# Substitutions in a minibinder against an archaeal DUF3227 protein

A phenylalanine, followed closely by two glycines, marks the mostly helical site studied here. The target is a DUF3227 domain-containing protein from unclassified Candidatus Bathyarchaeota, and the binder is a 72-residue miniprotein. All structures and changes in binding were computed, not measured.

Target sequence: MFIQKSFEVGMVTQKMETFKKALIEAVDEGLLMLGENGRDVVYFRLKQSYALQKEDISGHPEIFVECLRSIFGSGAEVIERAVIKCLYSKLGIEFNAKKGFGFLEYLKEARKAFEEKAN

Starting binder: SKKELEKEVSENIEALPGISEDELKVLDLNVRRIIEAGAEEGLSEEEVKKEIEESAKRIRELFKEFRAAKKQ

Backbone model:
Amino acid sequence: MFIQKSFEVGMVTQKMETFKKALIEAVDEGLLMLGENGRDVVYFRLKQSYALQKEDISGHPEIFVECLRSIFGSGAEVIERAVIKCLYSKLGIEFNAKKGFGFLEYLKEARKAFEEKAN
Amino acid sequence: SKKELEKEVSENIEALPGISEDELKVLDLNVRRIIEAGAEEGLSEEEVKKEIEESAKRIRELFKEFRAAKKQ
């Protein structure tokens, strides 16, 4: 029983780290559609105005969305979609567009699907 | 039409004083989506152009701050 619980905690922690890494990579790759300086200016805004570093986006995805919307307005959707598609690809999850889903809804869906996924 | 609006806006953005290639790349991507969103929401061309102008101002100010921070 104790060994089984330790194994289960280790698997959960590993999955959380994998998801976090995939999200950071997807954000980085999605932002590169803006060019390297365009990407870096978004990270600059996130840190300066929202006190959020790139490595911490997974814990505060709503702040990342707010930051994009403050810069791009309705144009933020293009970046958000690029990040989401990249994330789904990295996690091996099939992406299907859904009416009424924005970045946070897709992110929640991906997290749930990835957690349910067998290794 | 959307193509005519995109062309007019692109020409206006390219004519902005002192716009850099980095700023232009970001604005070109953003303009296309703002025009699409405006059409979906039923916004007039004037409303769409205003949103684009406001976006350009925000982006140019942000790049100015970014470049200043890199020089320290």

The binder's second helix lay against target M33, L34, N37 and the stretch from F72 to V78. Its third helix reached target V41, F44 and residues around I71. Each design was compared with the parent sequence, meaning the best one so far. Substitutions always refer to the binder.

## 1. Position 33

R33->F improved predicted binding. In helix 2, the arginine had touched target G75 and V78 and formed a salt bridge with E77. Phenylalanine gave up that bridge but added target M33 and I79, suggesting that this greasy patch prefers a nonpolar residue to a charged one. This became the parent sequence.

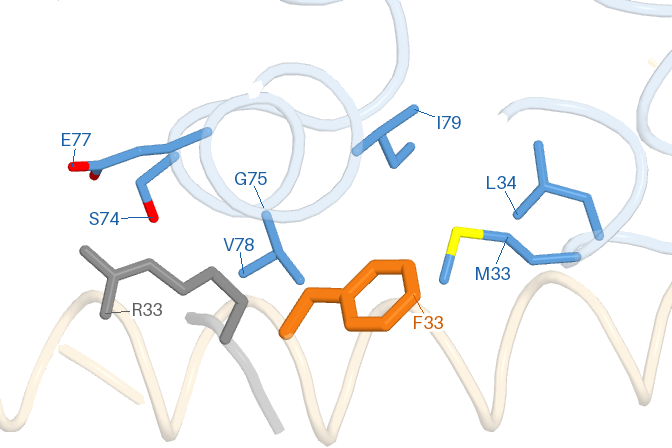
R33->F near target M33, G75, E77, V78 and I79, with the old side chain gray, the new one orange and the target blue. Throughout, dashed lines are the polar contacts of just the one model drawn; the text counts only contacts that most of the models share.

## 2. Positions 33, 58 and 62

Together, F33->Y, R58->E and L62->F ranked far worse. In helix 3, R58 had hydrogen-bonded to the backbone of target S70, and L62 had nestled among target V41, F44, R45 and I71. The new complex could not be modelled reliably, so no single substitution could be blamed.

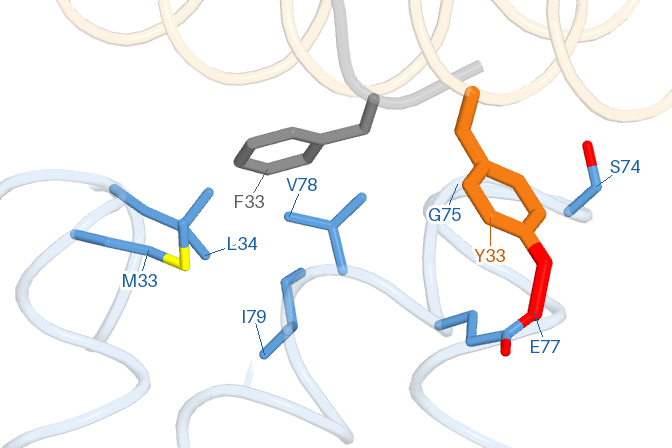
F33->Y beside target M33, G75, V78 and I79.

## 3. Position 70

K70->Q left predicted binding unchanged. The lysine, late in helix 3, only grazed target N37, and glutamine found no lasting partner, as might be expected at the edge of an interface.

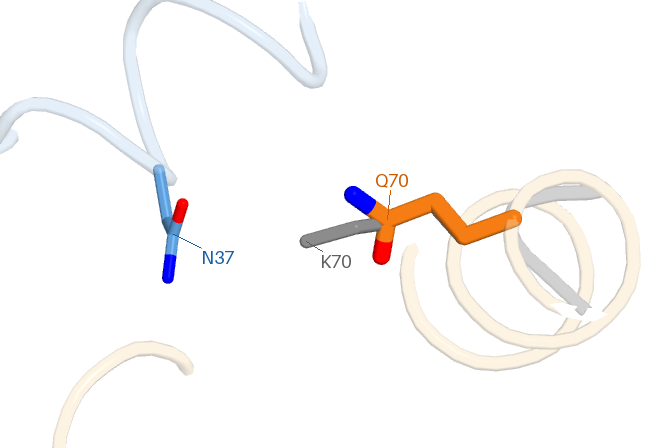
K70->Q with target N37.

## 4. Positions 33, 58 and 65

The combination of F33->Q, R58->S and E65->M was expected to hurt. Serine kept the bond to target S70, and methionine, like glutamate, rested on target F44. Polar Q33 lost target M33 and I79, and binder N30 lost its hydrogen bond to the backbone of target F72. Helix 2 was a plausible source of the decline, though nothing isolated it.

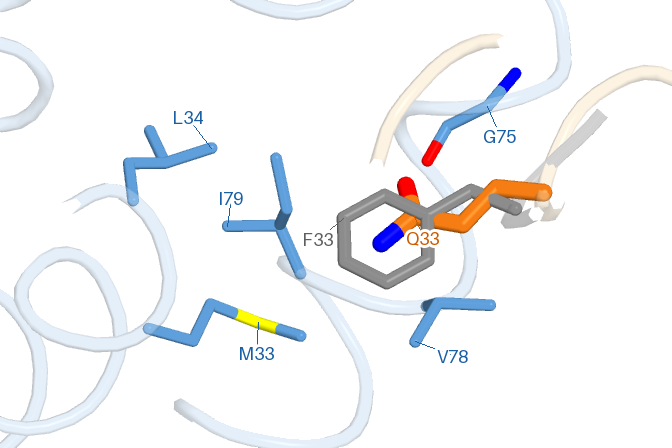
F33->Q near target M33, G75, V78 and I79.

## 5. Position 58

R58->N was predicted to be harmless. Asparagine kept the hydrogen bond to the backbone of target S70, so arginine's length and charge appeared dispensable. The parent sequence retained R58.

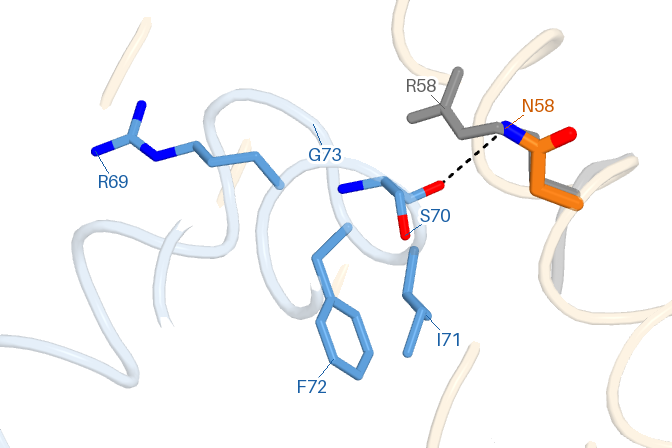
R58->N beside target S70, I71 and F72.

## 6. Position 25

With K25->Y, the ranking stayed about level. The helix 2 lysine had lain against target L34 and G35. Tyrosine kept L34 and traded G35 for a hydrogen bond to the backbone of target M33, apparently an even exchange.

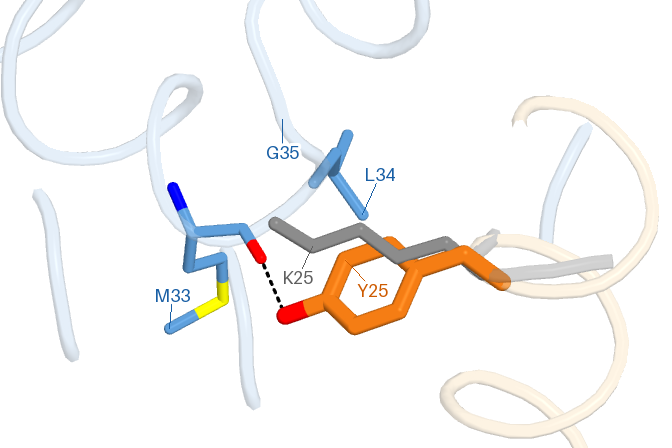
K25->Y near target M33, L34 and G35.

## 7. Position 2

K2->Y ranked better and was carried forward. Neither residue, at the start of helix 1, made steady contact with the target, so the contacts did not explain the gain.

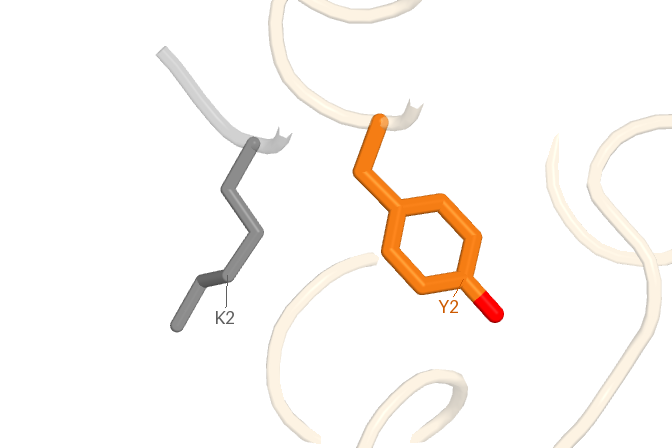
K2->Y, with no target residue close enough to be drawn.

## 8. Position 22

D22->A made no clear difference to predicted binding. Alanine still touched target N37 from helix 2 but could not form aspartate's hydrogen bond to it. That bond may have been worth little, since water can satisfy such polar groups too.

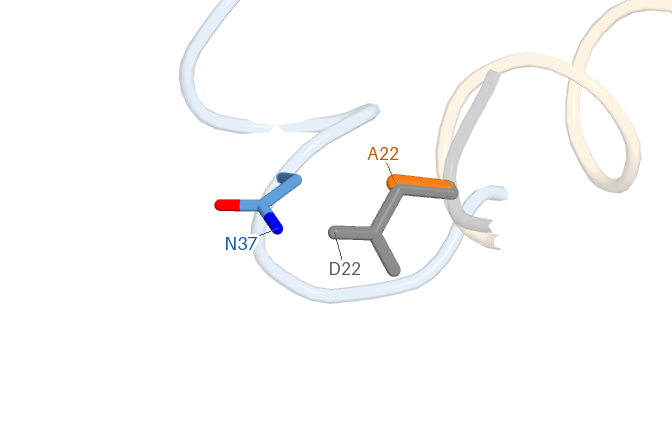
D22->A beside target N37.

## 9. Position 30

N30->A also ranked about the same. The hydrogen bond to the backbone of target F72 disappeared, but alanine stayed against that residue. New contacts from binder I34 to target F72 and binder I59 to target I71 may have compensated.

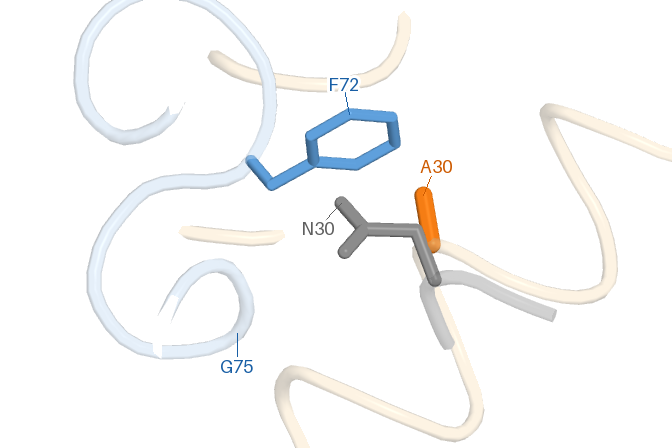
N30->A near target F72 and G75.

## 10. Position 33

F33->A was predicted to be harmless. Alanine kept target G75 and V78 but lost M33 and I79, while binder V26 and L29 picked up target L34 and M33, respectively. The ring was evidently not essential here, and part of the gain in design 1 may have come from removing arginine. The parent sequence kept F33.

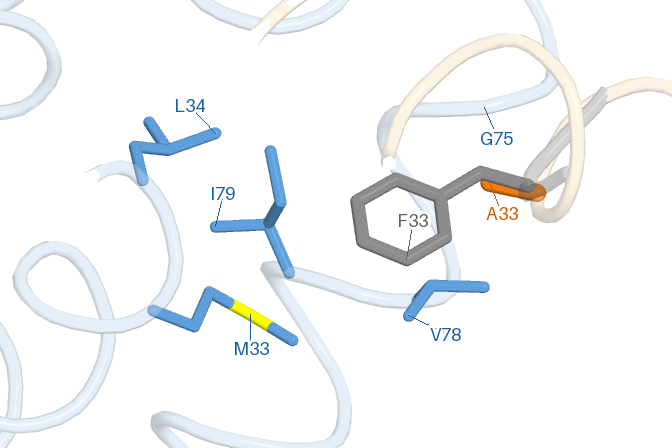
F33->A facing target M33, G75, V78 and I79.

## 11. Positions 29, 37 and 51

Predicted binding improved with L29->Q, A37->I and E51->D. In helix 2, Q29 replaced leucine's contact with target L34 by a hydrogen bond to the backbone of target M33. I37 extended alanine's reach from target S74 to E77 and V78. In helix 3, the shorter D51 preserved the hydrogen bonds to the side chain and backbone of target S74.

Binder E40 also gained a salt bridge with target R81. No substitution could be credited alone, and all three entered the parent sequence.

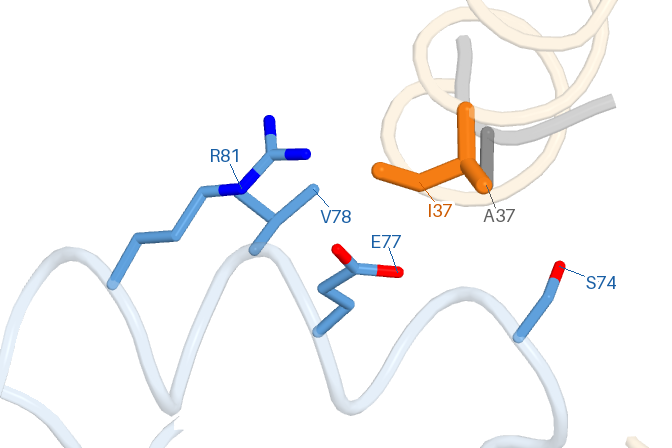
A37->I beside target S74, E77, V78 and R81.

## 12. Position 33

F33->I sharply reduced predicted binding. Isoleucine lost target M33 and I79, but so had alanine, at no clear cost in an earlier parent sequence. This time the bridge from binder E40 to target R81 and the contact from binder I37 to target E77 went too. Isoleucine branches next to the backbone, and that bulk may have unseated helix 2 from the surface around target G75.

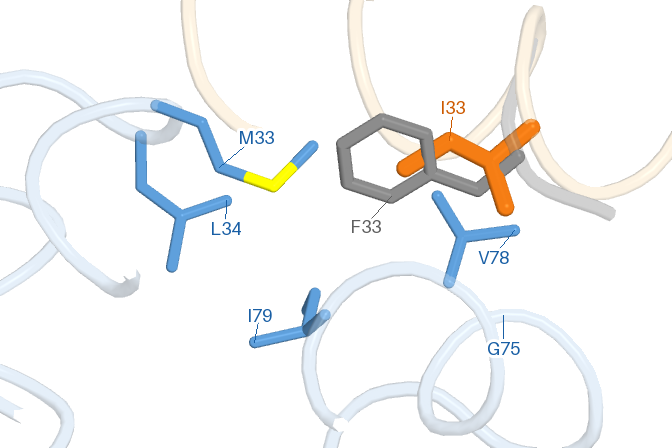
F33->I near target M33, G75, V78 and I79.

## 13. Position 63

F63->P was predicted to be very harmful. Phenylalanine had leaned on target V41, whereas proline made no steady contact. Binder L62 and E65 also lost target F44, and binder F66 lost target D40. Proline cannot donate a backbone hydrogen bond, so it probably distorted helix 3.

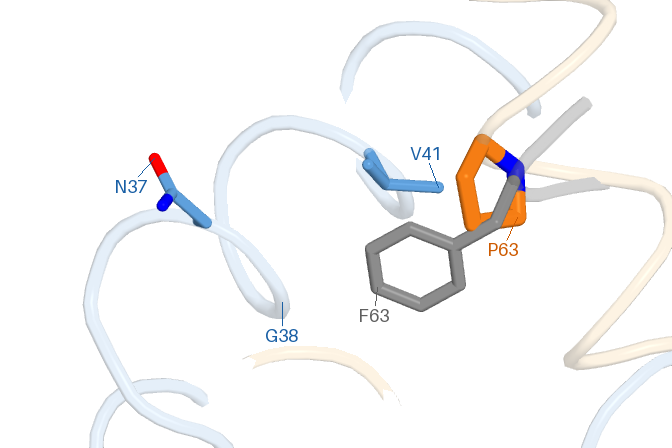
F63->P with target N37, G38 and V41.

## 14. Position 37

Predicted binding was essentially unchanged by I37->V. The smaller side chain kept target E77 but no longer reached S74 or V78, suggesting that isoleucine's extra coverage mattered little. I37 stayed.

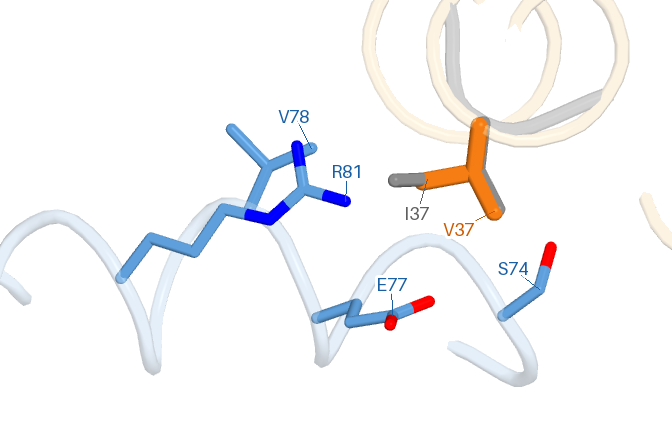
I37->V near target S74, E77 and V78.

## 15. Positions 33, 40 and 65

A design combining F33->V, E40->Y and E65->T ranked far worse. Valine lost target M33 and I79, and binder I37 slipped off target E77 and V78. Y40 found no replacement for the salt bridge to target R81, while T65 kept target F44 but lost a bridge to R45. Valine branches as isoleucine does, which fitted design 12, although the other substitutions may have contributed.

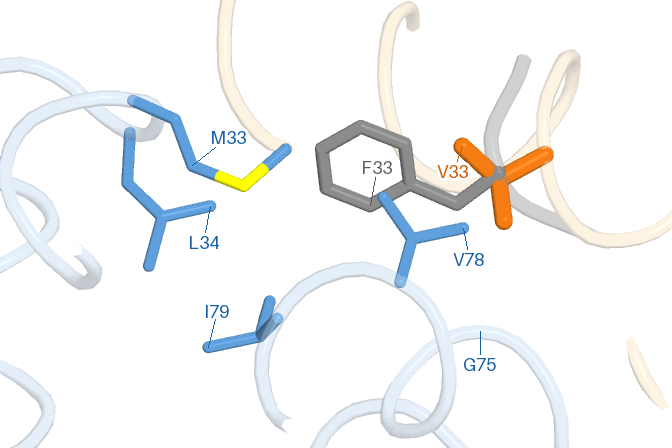
F33->V facing target M33, G75, V78 and I79.

## 16. Position 65

E65->Q had no clear effect on predicted binding. Glutamine still lay on target F44 but gave up the salt bridge to target R45, implying that this bridge added little.

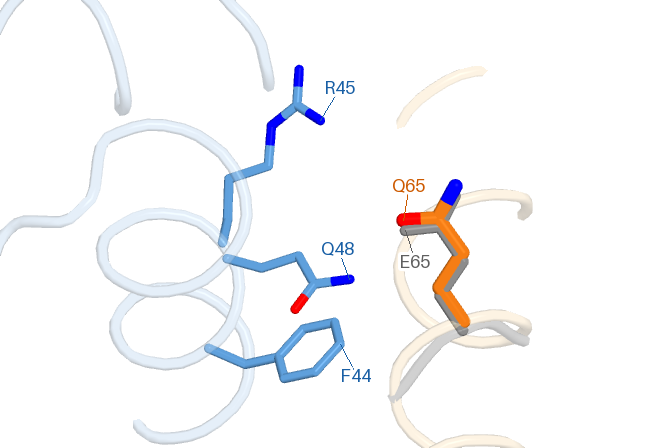
E65->Q beside target F44, R45 and Q48.

## 17. Position 34

I34->V ranked about level with the parent sequence. Both helix 2 residues merely brushed target F72, S74 and G75. Binder D51 lost its bond to the backbone of target S74 without evident cost.

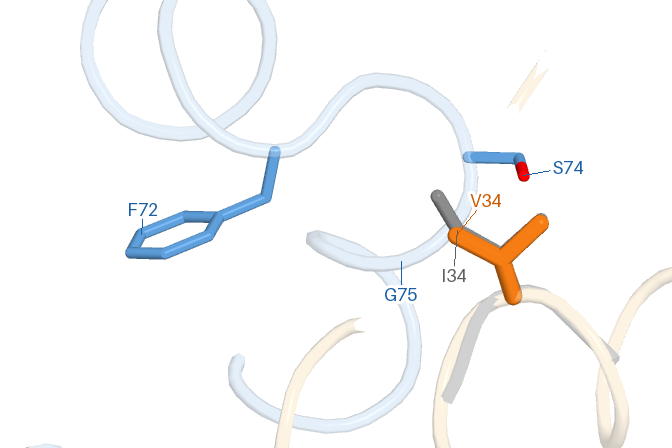
I34->V near target F72, S74 and G75.

## What the predictions favor

The best sequence was design 11, which ranked far better than the start and had a confidently predicted interface. It carried K2->Y, L29->Q, R33->F, A37->I and E51->D.

Final binder: SYKELEKEVSENIEALPGISEDELKVLDQNVRFIIEIGAEEGLSEEEVKKDIEESAKRIRELFKEFRAAKKQ

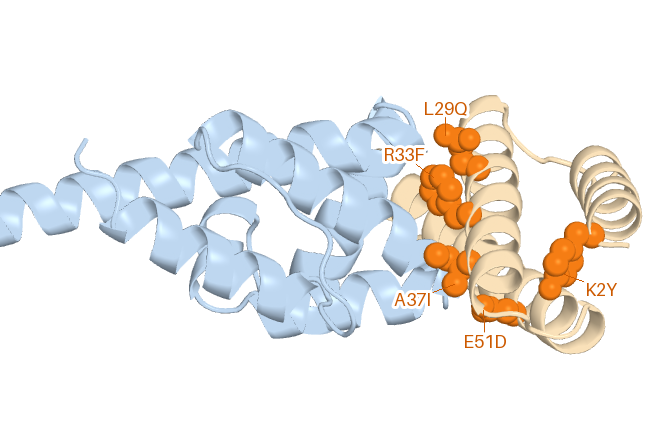
The final complex, with the target pale blue, the binder pale orange and side chains that differ from the start as orange spheres.

The predictions favored a nonpolar residue at binder position 33 that does not branch next to the backbone. Phenylalanine covered target M33, G75, V78 and I79, though alanine was tolerated. Isoleucine or valine served at position 37. On helix 3, hydrophobic I59 met target F72, while L62, F63 and F66 together covered the patch around target V41 and F44. Of those, only F63 was changed alone.

The favored polar arrangement paired binder Q29 with the backbone of target M33, binder D51 with target S74, and binder E40 with target R81, although none was tested singly. Binder positions 22, 25, 30, 34, 58, 65 and 70 each accepted a replacement, and Y2 was predicted to help for no visible reason. The predictions argued most clearly against isoleucine, and probably valine, at position 33, and against proline at position 63 within helix 3.